Substitutions in a minibinder directed at YbeY

A methionine in a loop of the target, next to a tryptophan, marked one end of the binding site on YbeY, a ribosomal RNA-processing endoribonuclease, here from a Synergistaceae bacterium. All structures and binding effects below were computed rather than measured, and may be mistaken.

Target sequence: MKLAVQIDDEEGLLEEFGIKVPDYDALEEVWREYLEETDPDLAASEMASVSLKFCSTQTMKDLNRRYRFLDETTDVLSFPMWERGGEFTPPRDWSEIPLGDIVICPEVVKLSSDGENRDASVDFLRVLMHGFLHLLAWDHDTEEKETAMFSEQENLLERYLQKV

Starting binder sequence: MTKEELKEIFDDKDMEFFEKRFEIRRIMNEYFSIPVKDVTEEGIDVLKLLAEYAKELIKEIGNEEDKKRLEKFLELIEKFIKKYEEAKEKN

Modelled complex:
């Protein structure tokens, strides 16, 4: 199986906020390997795809209000294509499987990282891994799920960092 | 969802193009996770109207990557409709 990451940063927001552009080949490899390990039946598909969009704080606030009913900004929103009742439900007989969209606000990530004296480029990668797990129907609505999801998120981040 | 709800989304002048693309994906998710045999005729009519809106958006878009993505969504919608029609003919 191949995994394709489709990036939309027409506004140049990563550069604007001094966040290092990810190595997308490495990201694709990490996410592909994870899918093959955790969902071997999906690996029979020729290709999976993920959309990444980087947006302004105002756009993120508008999205969060529209889709989460919260009048505030956030660092990431994920829009899974194959989630039903907390389960990951992709078709098994399609050659190409879009997984959904991850929308990240680089400004929010930068401000949060600076406020905690952390590296914004590393935090951005962490947010990407978090968004990816949401496309696979992970959630964190209980303490147990939160712990499990953060553990997988950090595992994915470590894998990525070892490849670059 | 209903055809009226779909029209409200795509007639929204304040909605950015990428938001309409997200709505197409969200609506696809609502129907594609249902077995074809369980989708109602009304649901198929919603998907047919969604395909028409996707075609209109494709004509307006200047960004080639967004256009390719929307064309892929349209292909998937049409494939699902075809599967429904084939299943209906067997019954």

The 91-residue binder laid helix 2 along the site, from target L63 and Y67 past F79 and D101 to M81, while helix 4 covered target W94 and P98. Each trial was built on, and compared with, the template: the best design up to that point. Substituted positions are the binder's, and the residues they contact are the target's.

Trial 1. R25N replaced a helix 2 arginine that lay against F79 and G100, hydrogen-bonded to the F79 backbone and formed a salt bridge with D101. The predicted effect on binding was essentially null, and the template stood. Asparagine kept the backbone bond and met M81. New hydrogen bonds from binder E19, N29 and S33 may have offset the lost salt bridge.

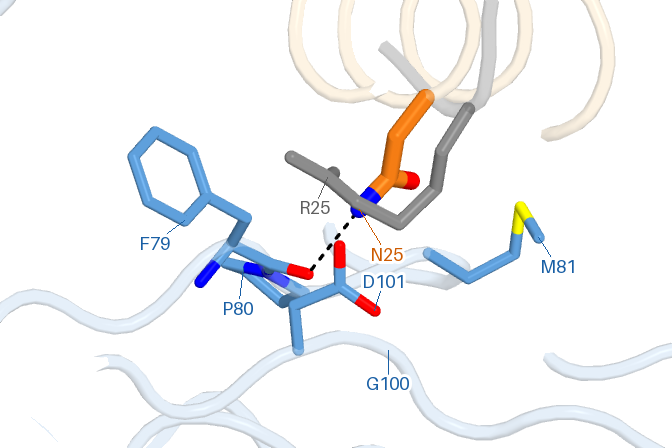
R25N near target F79, M81 and D101, with the old side chain gray, the new one orange and target residues blue. Throughout, dashed lines are the polar contacts of just the one model drawn; the discussion ignores those that don't recur across predictions.

Trial 2. R25N was combined with D12N, in a loop, and E19A, in helix 2; D12 had paired with R66, and E19 had touched L63. Predicted affinity was about flat, leaving the template unchanged. N12 had no lasting contact, A19 bonded to Y67 through backbone, and N25 bonded to both F79 and D101. The R66 pairing therefore appeared dispensable here.

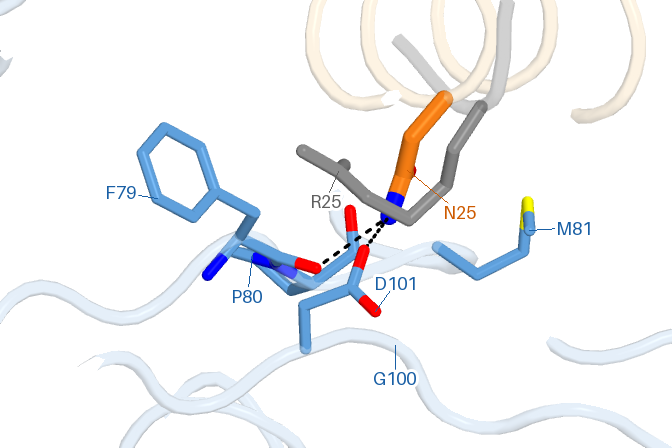
R25N beside target F79, P80, M81 and D101.

Trial 3. M15E, R25Y and F32V altered a loop methionine that grazed R66, the arginine at D101, and a helix 2 phenylalanine against M81, W82 and W94. Computed affinity was classed as compromised, and the set was dropped. No reliable binding arrangement emerged, so the responsible substitution could not be identified.

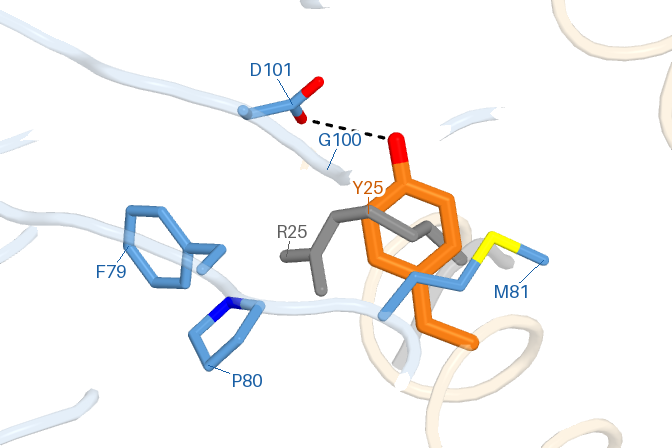
R25Y with target F79, G100 and D101.

Trial 4. R25N was paired with F32K, which put lysine in place of the ring beside M81, W82 and W94. The predicted effect was unfavorable, and the pair was discarded. The complex could not be modelled confidently. Since R25N alone had been neutral, F32K was the likely cause, perhaps because lysine replaced the ring's contacts poorly in this arrangement.

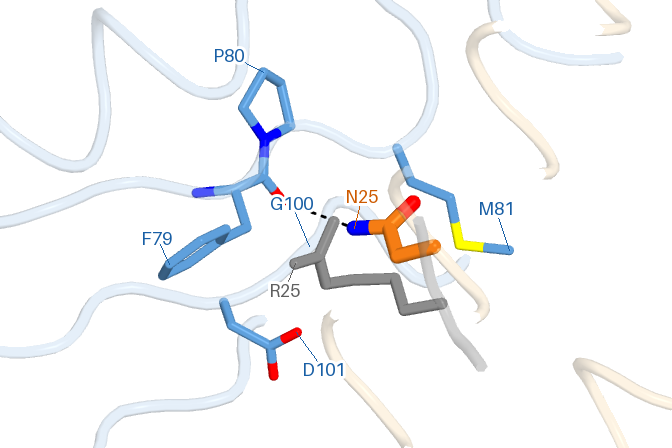
R25N among target F79, M81 and G100.

Trial 5. M28F and N29D changed helix 2 residues resting on M81, and N63M changed a loop residue that brushed E10. Predicted affinity went down, and none was kept. The binder's placement became uncertain. Extra bulk or charge beside M81 may have interfered, but the substitutions were not separated.

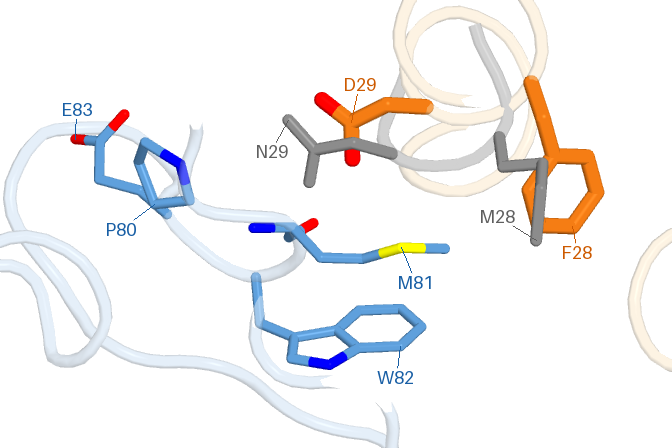
M28F and N29D near target P80, M81, W82 and E83.

Trial 6. F22L exchanged a helix 2 ring that contacted L63, F79, D101 and V103. Computed affinity improved, and this design became the template. Leucine retained F79, D101 and V103, while binder N29 gained a hydrogen bond to the E83 backbone. A smaller hydrophobic side chain of this shape may have let the helix sit better.

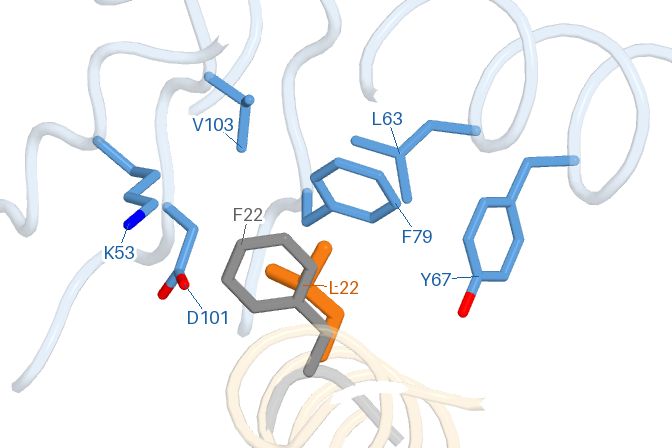
F22L with target L63, F79, D101 and V103.

Trial 7. L22I and S33D replaced that leucine and a helix 2 serine touching R84. The effect on binding was predicted to be unfavorable, so the template was retained. D33 formed a salt bridge with R84, but I22 reached only F79, and the bond from binder N29 to E83 disappeared. Isoleucine, which branches nearer the backbone, possibly filled the site less well.

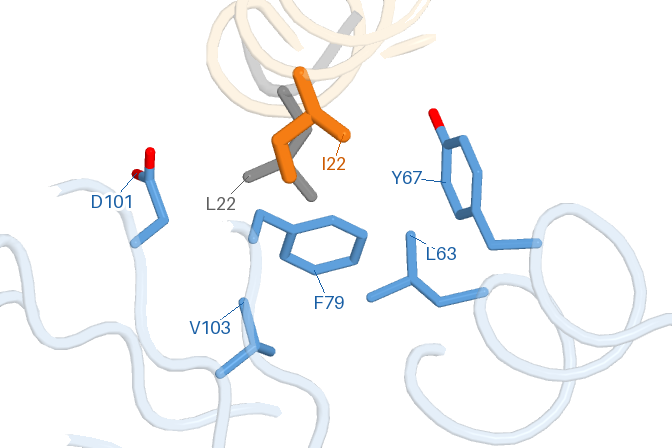
L22I facing target F79, D101 and V103.

Trial 8. R26T and E30R, in helix 2, accompanied E65D, in helix 4. R26 had rested on Y67, E30 had skimmed R84, and E65 had no persistent partner. Predicted affinity rose, and all three entered the template. T26 only grazed Y67 and F79, and R30 and D65 made no stable contacts. Binder E23 gained a salt bridge with R66, but the contacts did not clearly explain the improvement.

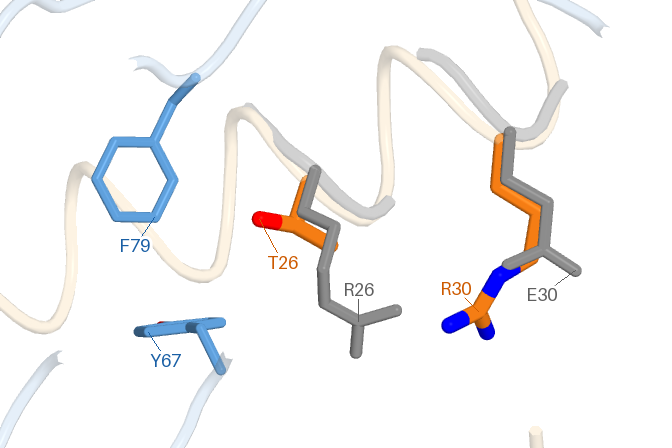
R26T and E30R, shown with target Y67 and F79.

Trial 9. F18Q replaced a helix 2 ring lying against K53, T59 and L63. Computed affinity was severely compromised, and F18 was kept. No dependable complex was obtained. Polar glutamine probably could not reproduce the ring's broad nonpolar contact, marking F18 as a likely anchor.

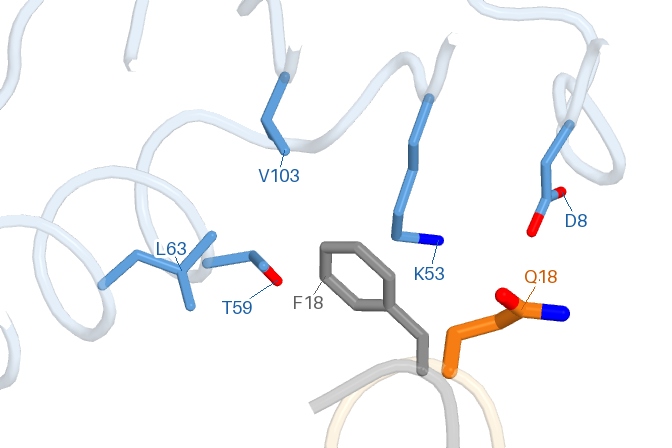
F18Q near target K53, T59 and L63.

Trial 10. D65Y and K68F placed aromatic rings at helix 4 positions that had lacked regular target contacts. The predicted effect was unfavorable, and the template remained. Y65 met Q6, and F68 met E96 and P98, but the binder shifted. Its R25 lost G100 and the D101 salt bridge, and its M28 left M81, losses that may have outweighed the gains.

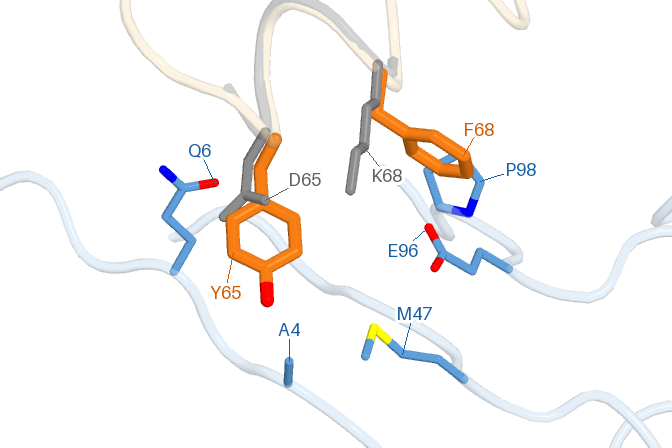
D65Y and K68F with target Q6, E96 and P98, the old binder overlaid on the new pose.

Trial 11. R25H replaced the arginine, which in this template touched F79, M81 and G100 and paired with D101. Predicted affinity fell, and the substitution was rejected. Histidine kept M81 and G100 but lost F79, and a hydrogen bond to D101 replaced the salt bridge. Losing F79, which asparagine had held through the backbone, may have been decisive.

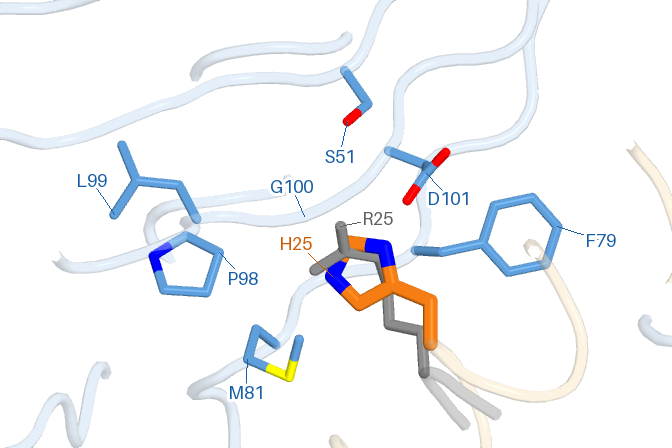
H25 replacing R25 near target F79, M81, G100 and D101.

Trial 12. I9L changed a helix 1 residue marginally touching R66, and R69Y a helix 4 residue that now only brushed Q6, I7 and S51. Computed affinity was compromised, and neither was adopted. L9 remained marginal, while Y69 lay against S51 and hydrogen-bonded to D101. These added contacts did not account for the decline.

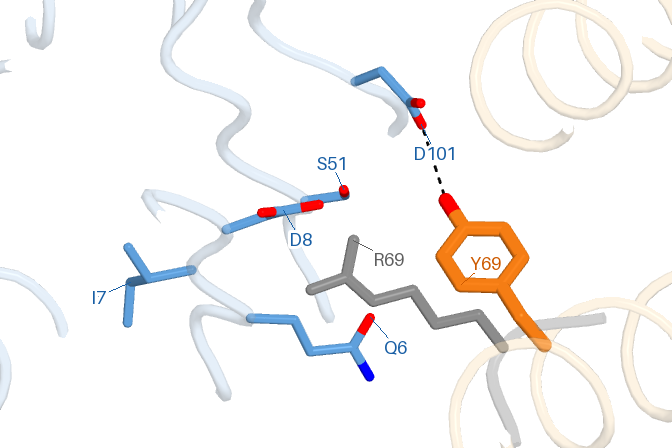
R69Y beside target Q6, S51 and D101.

Trial 13. K68F and K72V removed two helix 4 lysines, the first without a steady partner and the second salt-bridged to E96. The predicted effect was favorable, giving a new template. The binder shifted, with F68 against E96 and P98 and V72 against W94 and P98; binder D65 and R69 hydrogen-bonded to Q6. Nonpolar coverage of the proline and tryptophan plausibly outweighed the salt bridge. Given trial 10, any benefit of F68 seemed to depend on its neighbors.

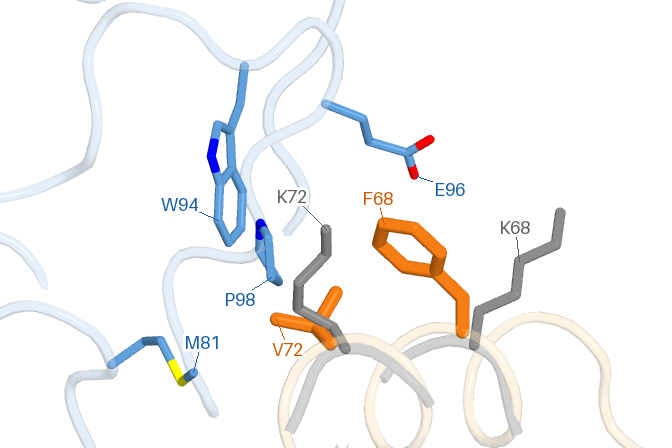
K68F and K72V with target W94, E96 and P98, the old binder overlaid on the new pose.

Trial 14. R25N was applied to the shifted template, in which the arginine touched F79 and bonded to the P80 backbone but no longer paired with D101. Predicted affinity went up, and the substitution was carried forward. Asparagine hydrogen-bonded to the F79 and P80 backbone and contacted M81; binder N29 also bonded to P80. With no salt bridge left to lose, the short amide apparently offered a gain that it had not offered earlier.

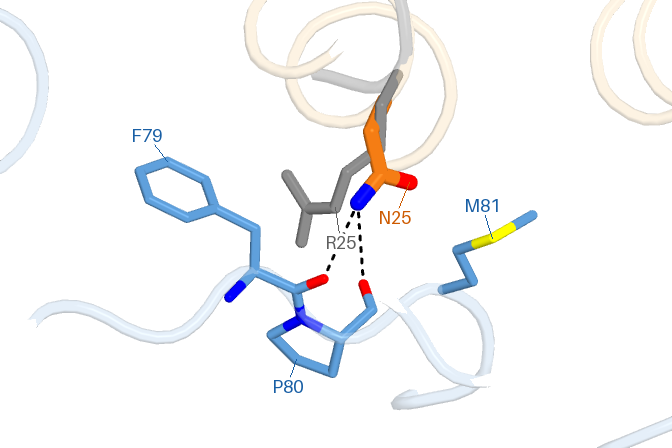
R25N against target F79, P80 and M81.

Trial 15. F18L, E19D and E23Q altered helix 2, where F18 rested on K53, E19 grazed Y67, and E23 paired with R66 and bonded to Y67. Computed affinity was heavily compromised, and the template was kept. L18 still touched K53, Q23 retained Y67, and D19 took over R66. However, the binder moved and its N25 lost the P80 bond. Losing the ring at 18 would fit trial 9, although no substitution was isolated.

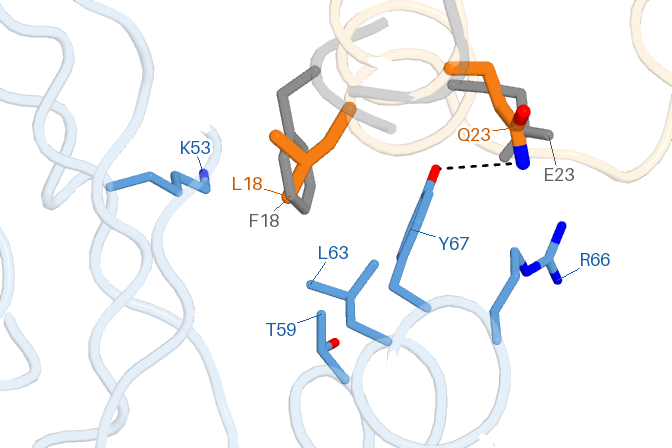
F18L and E23Q near target K53, R66 and Y67.

Trial 16. E16D shortened a loop residue that skimmed K53. In helix 4, E75T changed a residue grazing W94, and L76M one touching both W82 and W94. The predicted effect was unfavorable, and the set was abandoned. D16 lost its contact, T75 stayed peripheral, and M76 kept only W82. Thinner tryptophan coverage, or the loss of binder R69's contacts with S51 and M81, may have contributed.

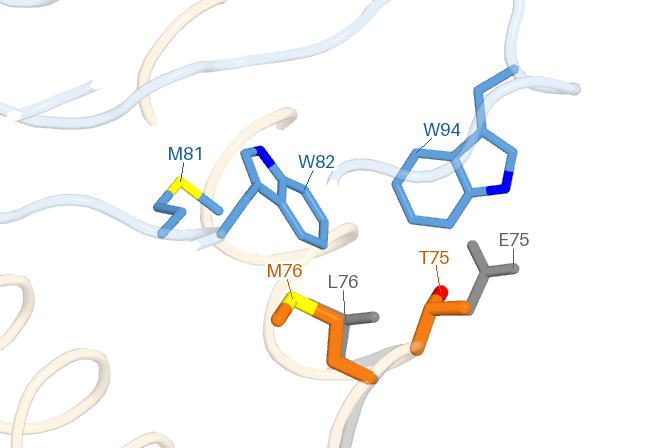
L76M and E75T with target M81, W82 and W94.

Trial 17. F32R replaced the helix 2 ring, by then resting on R84, and D65Y replaced the helix 4 aspartate touching Q6. Predicted affinity rose, and both were retained. R32 hydrogen-bonded to the M81 backbone and lay against W82, while Y65 covered Q6 and S49 and bonded to S49. Both combined nonpolar contact with a hydrogen bond, and neither could be credited alone. The altered template may explain the contrast with trials 4 and 10.

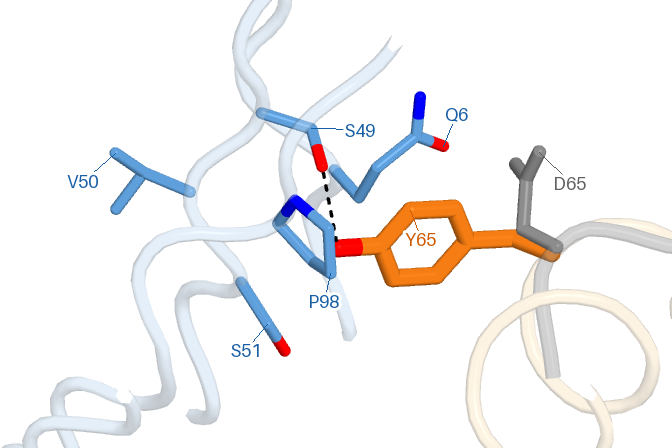
D65Y beside target Q6, S49 and S51.

The trial 17 design was the best overall, with a confidently modelled interface and far better predicted binding than the start. It carried F22L, R25N, R26T, E30R, F32R, E65Y, K68F and K72V.

Final binder sequence: MTKEELKEIFDDKDMEFFEKRLEINTIMNRYRSIPVKDVTEEGIDVLKLLAEYAKELIKEIGNEYDKFRLEVFLELIEKFIKKYEEAKEKN

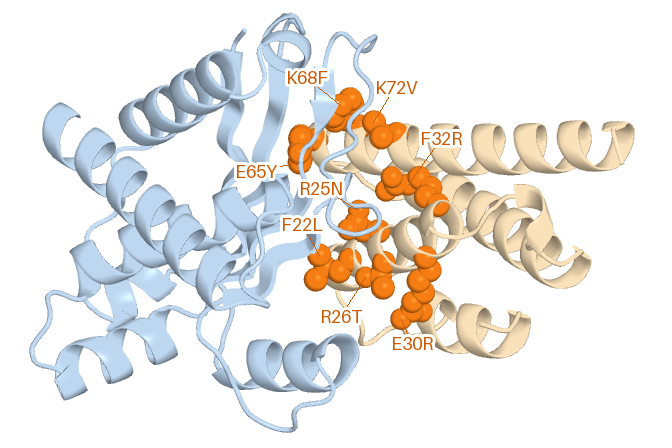
The final complex, with the target pale blue, the binder pale orange and side chains differing from the start as orange spheres.

On binder helix 2, the predictions favored phenylalanine at 18 against target K53 and leucine at 22 against target L63, F79 and D101. Asparagines at 25 and 29 and arginine at 32 supplied hydrogen bonds to the target's F79–M81 backbone. Binder R21 and R69 complemented target D101, and binder E23 engaged target R66 and Y67.

On helix 4, the predictions favored nonpolar F68, V72 and L76 over target P98, W94 and W82, with binder Y65 reaching target Q6 and S49. They disfavored glutamine at 18, histidine at 25 and, in the combinations tried, leucine at 18, isoleucine at 22, and valine or lysine at 32. A new salt bridge did not ensure better predicted binding, and the preferences at 25, 65 and 68 appeared to depend on the rest of the interface.